Biochemist: What surface does this 66-residue minibinder cover on its target, a bacterial GIY-YIG domain-containing protein?

Target: MTFTFTLHKESLKRKFAVYVVVARSSDNTKLYVGKTGDNNDGCNPLISRCGNHFSYNKMHSQIRNHLDDHEERDYIYVFDHFDDYPEDDTVRRTYIDKINEMERWLNEEIQKAIEGKKAVQLLNPFTGRGYLPKVEQEKRRTFRTANNSKKISSLVAAVVKQID

Starting binder: MTEEELYRILIDFGSVMPSDDSYEDALYKMKKGFKEAGPELEQKVLNKIKKESIEMYEYIQEGLKR

Computed backbone of the complex, before any changes:
């Protein structure tokens, strides 16, 4: 039996990205919120992170680690880009802080969007008020611009459409 | 290593979720930072973090157990 799958060309681009994985079985849907762009020596494209989620290296295979039935599911990645990977270390620091906030924001909005849906679970919900002091949280909130809000809203809408 | 440098390392650790692909790198950097800092600086910065955010302090402690 011959199998195929398709890679969207945007998944190959070296950009800071956030994503939601929609892991569907016949009984339920599991969601996972993640990001790219904050490891040493650069931002790997989303496709690299997709592969790592299912590796037998427990350090990188977060989806495989959370799902005993990971081979019984079909997966869709819903994603969007933010900044290009910069050469300047200072700018890179800012973009890392930004993508961390975008991932946190997306996680919060996904939790709201699935509230009350019994057959849908977010595997990695952000809980509590954050792991950062209030002053740092306030600084990070400045990344929640109107333009970025449109991206987050579009991502959530696309995820909700896949749940059905 | 200075107090500010160690504090920033801890802020970076607090910026990632355990489920993030960058978590292991951030955890490694935090453990390395504490080792380089030594016990006096470690305790000083941890006391500061604990006063600022008990949630962050607990998160750091959970990470150090791994």
């Amino acid at each position: 039996m011959t199998f195929t799958f398709t890679l969207h060309k945007e998944s190959l681009k070296r950009k800071f990205a956030v994503y939601v994985v929609v892991a569907r079985s016949s009984d339920n849907t599991k969601l996972y919120v993640g990001k790219t762009g904050d490891n040493n020596d650069g931002c790997n494209p989303l496709i690299s992170r997709c592969g790592n989620h299912f590796s037998y290296n427990k350090m990188h295979s977060q989806i495989r680690n959370h799902l005993d039935d990971h081979e019984e599911r079909d997966y869709i990645y819903v994603f969007d880009h933010f900044d290009d990977y910069p050469e300047d270390d200072t700018v890179r620091r800012t973009y890392i802080d930004k993508i961390n906030e975008m991932e946190r924001w997306l996680n919060e909005e996904i939790q709201k969007a699935i509230e009350g849906k019994k057959a849908v679970q977010l595997l990695n919900p952000f809980t509590g008020r954050g792991y950062l002091p209030k002053v740092e949280q306030e600084k990070r909130r400045t990344f929640r611009t109107a333009n970025n809000s449109k991206k987050i809203s579009s991502l959530v809408a696309a995820v909700v459409k896949q749940i059905d | 290593m200075t107090e500010e440098e160690l504090y920033r390392i801890l802020i970076d650790f607090g910026s990632v979720m355990p489920s993030d692909d960058s978590y292991e790198d951030a955890l490694y950097k935090m453990k390395k930072g504490f080792k380089e800092a030594g016990p006096e600086l470690e305790q000083k910065v941890l006391n500061k973090i604990k006063k600022e955010s008990i949630e962050m302090y607990e998160y750091i402690q959970e990470g150090l157990k791994r």

Structural biologist: It covers a mix of charged helical surface and loops bearing aromatic and aliphatic side chains. Every structure and binding effect we discuss is a computed prediction, not a measurement.

Biochemist: Which way does predicted affinity move with E24R?

Structural biologist: Upward, so this becomes the working design. In the binder's second helix, arginine rests against target M59 just as glutamate did. The charge reversal may help, but that shared contact doesn't explain the gain.

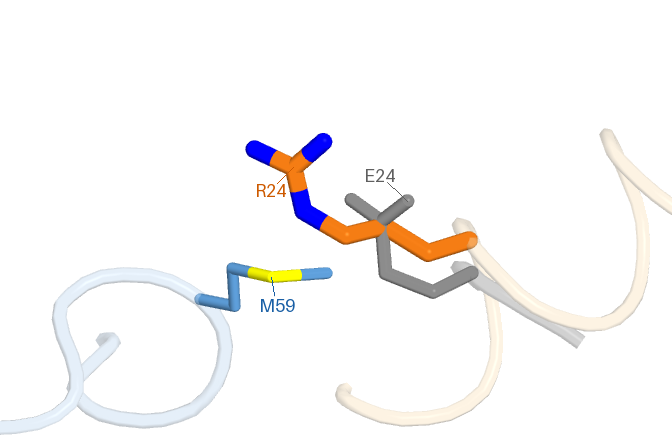
E24R beside target M59, with the old side chain gray, the new one orange and target residues blue. The close-ups each come from a single predicted structure, whose polar contacts are dashed; the description keeps to bonds found in a majority of the models.

Biochemist: True or false: S15N changes the working design's predicted binding very little.

Structural biologist: False; it deteriorates sharply. Binder S15, in the first helix, hydrogen-bonds to target R140, whereas the asparagine variant has no reliable bound position. The site seems sensitive even to a modest polar swap.

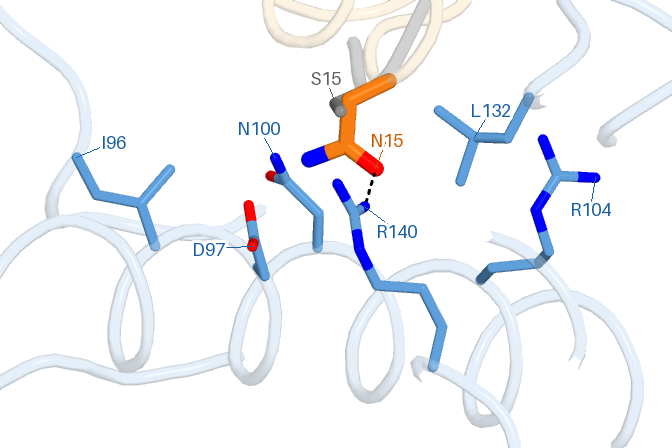
S15N near target N100, R104 and R140.

Biochemist: Does Y7A with S15P and R24E retain, exceed or fall short of the working design's predicted binding?

Structural biologist: It falls far short, with no convincing placement. Binder Y7 only grazes target P133, but proline removes the serine hydroxyl and may distort the first helix, while R24E undoes the earlier gain. The blame can't be divided.

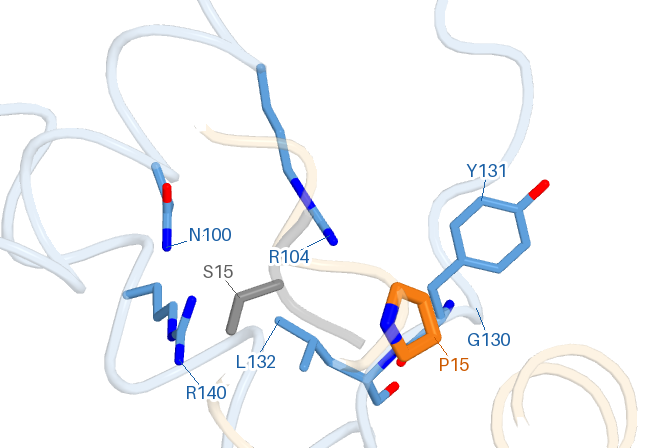
S15P laid onto the earlier design's pose, near target R104, L132 and R140.

Biochemist: Would S19L with Y59F be a step backward?

Structural biologist: No, the prediction is more like standing still, and neither is kept. In the binder's loop, leucine gives up a hydrogen bond to target N124 but packs against H66, L123 and N124. In its fourth helix, phenylalanine loses tyrosine's steady contact with target Y131.

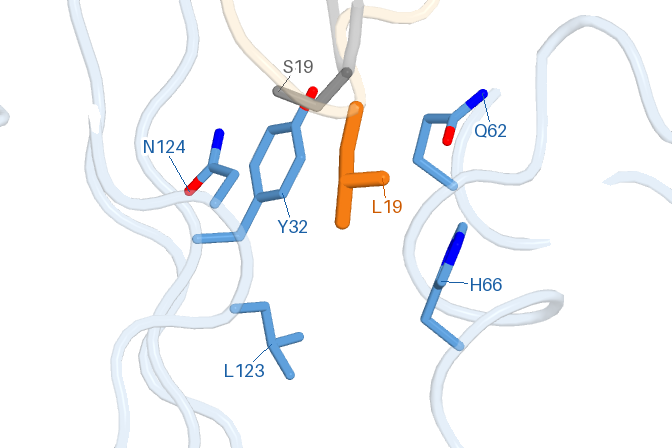
S19L among target Y32, H66, L123 and N124.

Biochemist: Where does affinity go with R8L, S15Q and Y59V?

Structural biologist: Downward in the prediction, and the docking becomes uncertain. The old residues supply a salt bridge to target D97, the hydrogen bond to R140 and packing against Y131, respectively. Disturbing any of these could matter.

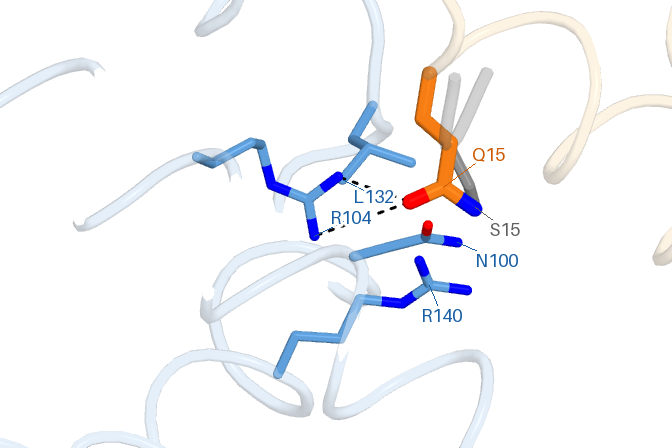
S15Q near target N100, R104 and R140.

Biochemist: True or false: S15Y, E52W and Y59L together make little difference.

Structural biologist: False; modelled binding is much weaker, with no dependable complex. Bulky rings replace the serine by target R140 and the third-helix glutamate on target P133, while target Y131 loses its aromatic partner. Crowding is plausible, but no edit is isolated.

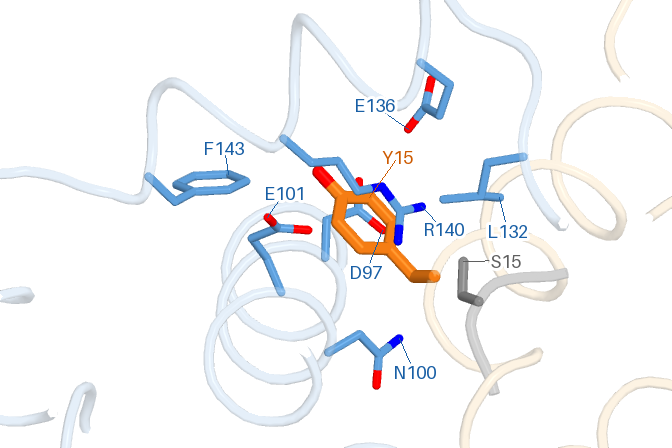
S15Y laid onto the earlier design's pose, near target D97, N100 and R140.

Biochemist: Does G14Q with V16H and R24M match, beat or trail the working design?

Structural biologist: It trails badly in predicted binding and can't be placed reliably. Binder G14 lightly touches target Y131 and L132, and binder V16 brushes target K35 and D38, so larger residues may not fit. Replacing the arginine against target M59 could also contribute.

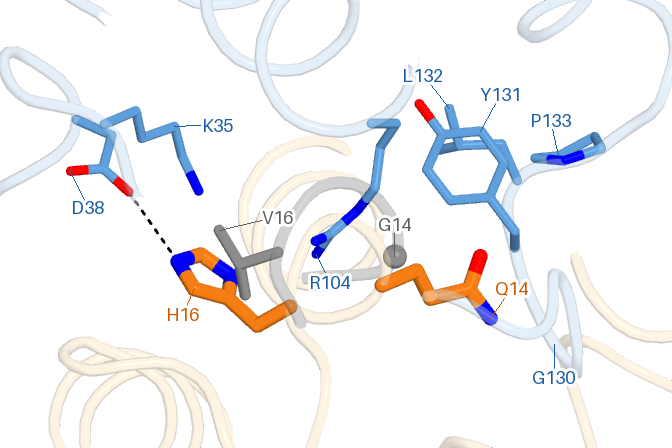
G14Q and V16H near target K35, D38, Y131 and L132.

Biochemist: Would S15E, D25E and Y59L set the binder back?

Structural biologist: Yes, predicted binding worsens. Binder D25 scarcely reaches target N40, while the other edits alter the partners of target R140 and Y131. Without a trustworthy structure, I can't say what the new side chains touch.

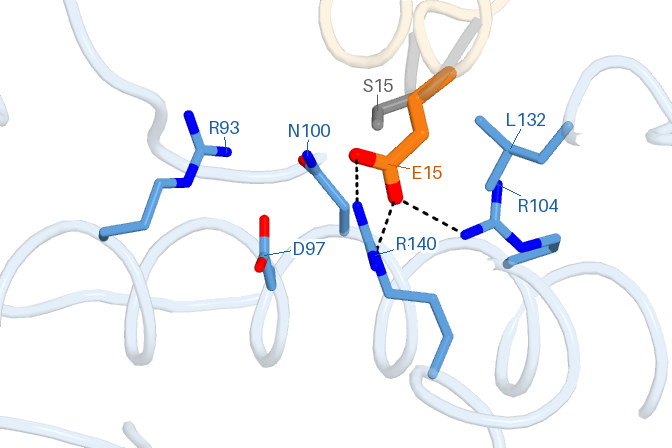
S15E near target D97, R104 and R140.

Biochemist: Which way does affinity move with S19L alone?

Structural biologist: Nowhere; the prediction stays put, and serine remains. The backbone hydrogen bond to target Y32 survives, and packing against target H66 may offset the lost hydrogen bond to N124. Binder E55 also gains a salt bridge to target R129, without net benefit.

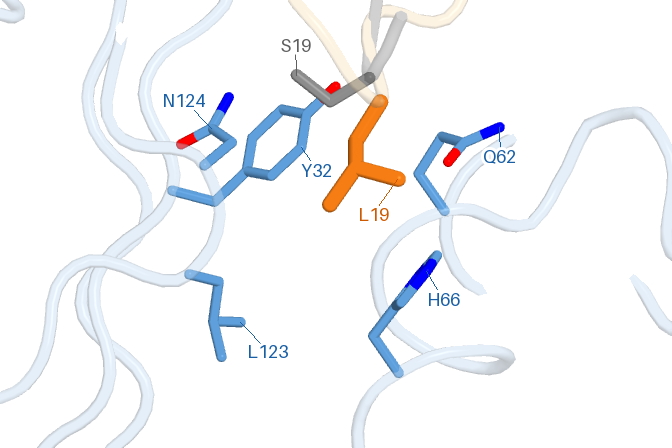
S19L beside target Y32, H66 and N124.

Biochemist: True or false: S15Y alone hardly changes binding.

Structural biologist: False; computed binding deteriorates, and the binder's position becomes doubtful. Tyrosine keeps a hydroxyl, but its ring probably carries it too far out to reproduce serine's bond to target R140.

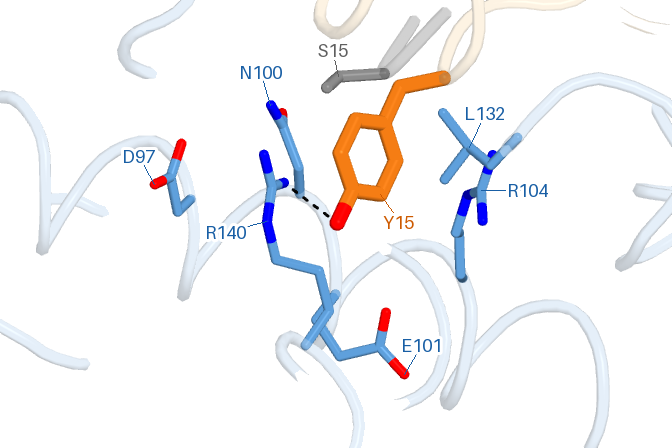
S15Y near target N100, L132 and R140.

Biochemist: Does S19R with R24Y and D25E retain, exceed or fall short of the working design's binding?

Structural biologist: It is predicted to retain it, and isn't adopted. Arginine bonds to the backbone of target L123 instead of to N124, tyrosine keeps the packing against target M59, and glutamate hydrogen-bonds to target N40. New contacts need not bring a gain.

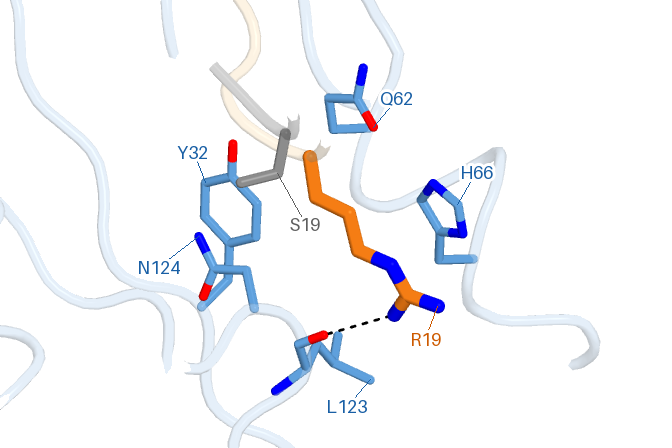
S19R among target Y32, H66, L123 and N124.

Biochemist: Would R24Y alone lose ground?

Structural biologist: No, expected binding holds level, so the working design keeps arginine. Either side chain lies against target M59, suggesting that positive charge isn't required there. Meanwhile, binder D21 gains packing against target H53, and binder S19 loses its hydrogen bond to target N124.

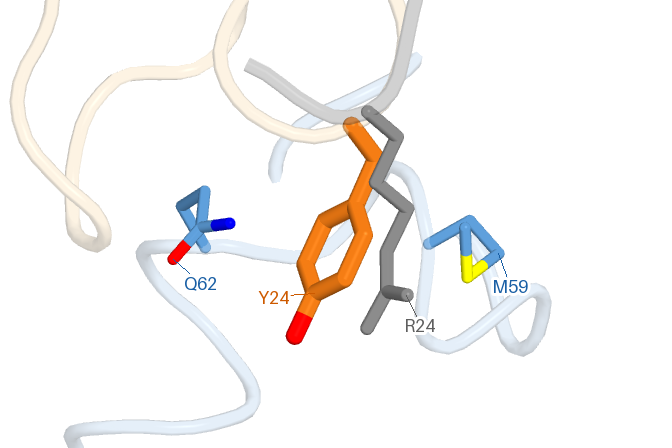
R24Y beside target M59 and Q62.

Biochemist: In which direction do D21E, M56Y and Y59I take predicted affinity?

Structural biologist: Downward, leaving no clear bound arrangement. Binder D21 forms a salt bridge with target R49, binder M56 lies along target Y131, L132 and P133, and binder Y59 also meets Y131. Changing length or shape could upset either patch.

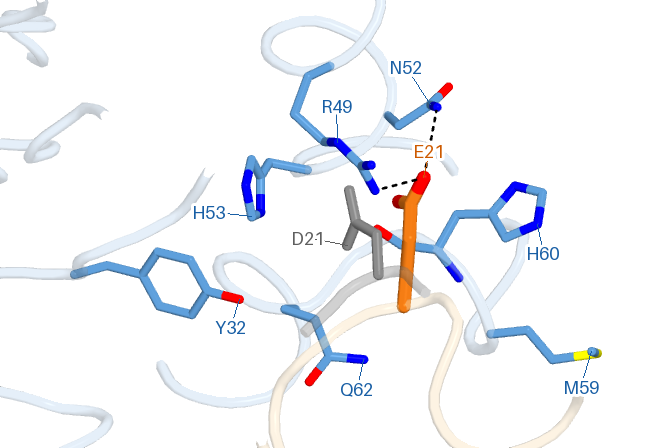
D21E near target R49, H53 and Q62.

Biochemist: True or false: D20S changes predicted binding very little.

Structural biologist: True, so the working design stands. This loop aspartate pairs with target K35 but sits near the negative charge of target E103. Serine only skims both, so losing attraction and repulsion may cancel out. Binder D21 also gains hydrogen bonds to target Y19 and H53.

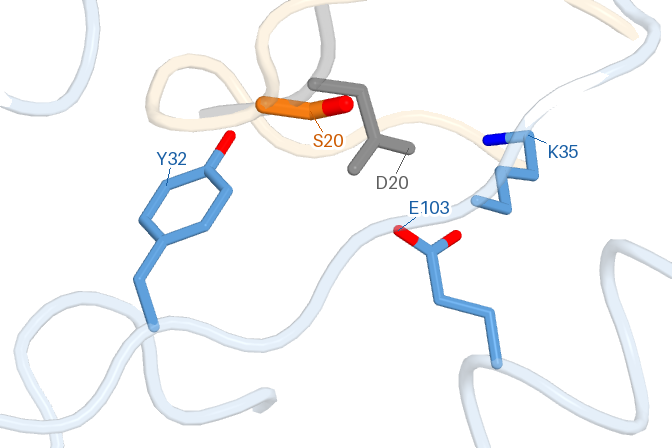
D20S near target Y32, K35 and E103.

Biochemist: Does S15D with R24Y equal, exceed or fall below the working design's binding?

Structural biologist: It exceeds it in the prediction, and both edits carry forward. Where serine hydrogen-bonded to target R140, aspartate forms salt bridges with R104 and R140 and a hydrogen bond with N100, despite the target's nearby D97. Tyrosine stays against target M59. Since R24Y alone is neutral, S15D probably supplies the gain.

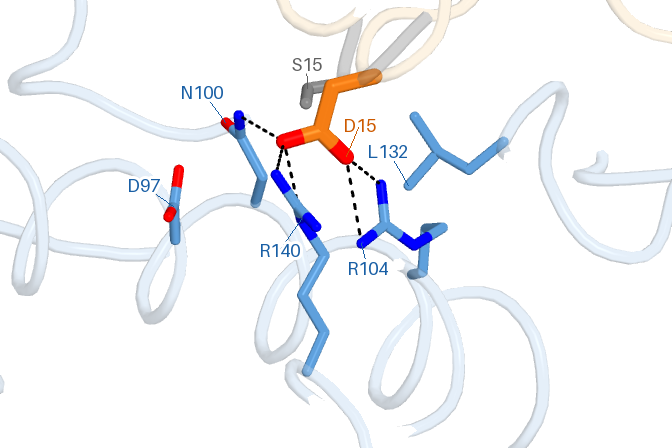
S15D among target D97, N100, R104 and R140.

Biochemist: Would D25E, K29R and Y59F be a step backward?

Structural biologist: No, a predicted step forward, and all join the working design. In the second helix, arginine hydrogen-bonds to the backbone of target D38, where lysine only brushed N40. Glutamate trades faint contacts for a place near that same negative D38, and phenylalanine maintains packing against target Y131. No single edit can claim the credit.

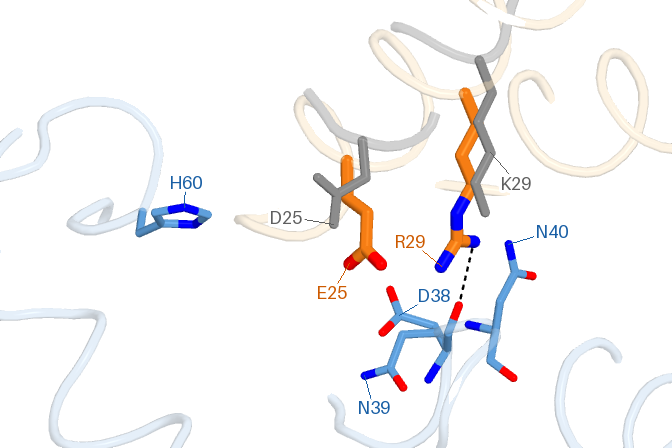
K29R and D25E near target D38, N39, N40 and H60.

Biochemist: Where does predicted affinity go with S19R and F59Y?

Structural biologist: Steeply downward. Arginine adds hydrogen bonds to target H66 and the L123 backbone, and tyrosine still meets target Y131. However, binder M17 loses packing against target E103 and R104, and binder P18 against target F126. The loop may shift unfavorably, though both replacements were tolerated in an earlier background, so context seems to matter.

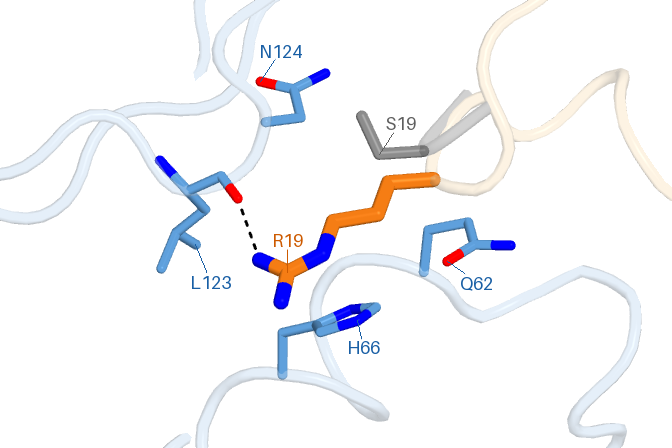
S19R near target Q62, H66, L123 and N124.

Biochemist: True or false: M17I, D20S and S22G leave binding much the same.

Structural biologist: False; predicted binding improves, and all are kept. Isoleucine preserves methionine's packing against target E103, R104 and F126. Serine drops the charge near target K35 and E103 and hydrogen-bonds to N124. Glycine gives up hydrogen bonds to target K35 and D38, and binder S19 loses its backbone bond to target Y32. The contacts don't clearly explain the gain, and D20S alone was neutral earlier.

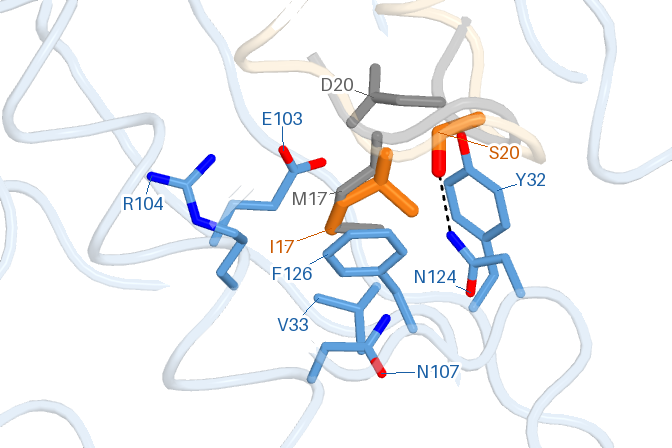
M17I and D20S near target E103, R104, N124 and F126.

Biochemist: Which design comes out best overall?

Structural biologist: That one, with far better predicted binding than the start. It carries S15D, M17I, D20S, S22G, E24Y, D25E, K29R and Y59F.

Final binder: MTEEELYRILIDFGDVIPSSDGYYEALYRMKKGFKEAGPELEQKVLNKIKKESIEMYEFIQEGLKR

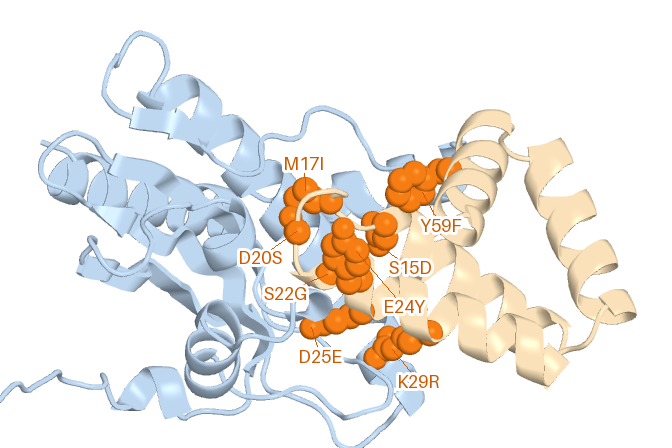
The final complex, with the target pale blue, the binder pale orange and side chains that differ from the start as orange spheres.

Biochemist: So what does this target want from a binder?

Structural biologist: The predictions favor a short, negative side chain at binder position 15, pairing with target R104 and R140. Asparagine and tyrosine there each weaken predicted binding, while glutamate, glutamine and proline appear only in losing combinations. At binder position 24, against target M59, arginine or tyrosine is preferred over glutamate.

The favored design also sets hydrophobic binder I11, M56 and F59 against the target's Y131 to P133 loop, and binder I17 and P18 against target F126. Binder R8 pairs with target D97, and binder D21 hydrogen-bonds to target H53. The binder's I17, S20 and G22 are supported only as a group, as are E25, R29 and F59.

The predictions caution against enlarging binder G14 and V16 or removing the ring at position 59, although those edits never appear alone. Larger residues at binder position 19 bring no predicted gain, so extra contacts there are not worth risking the rest of the loop's packing.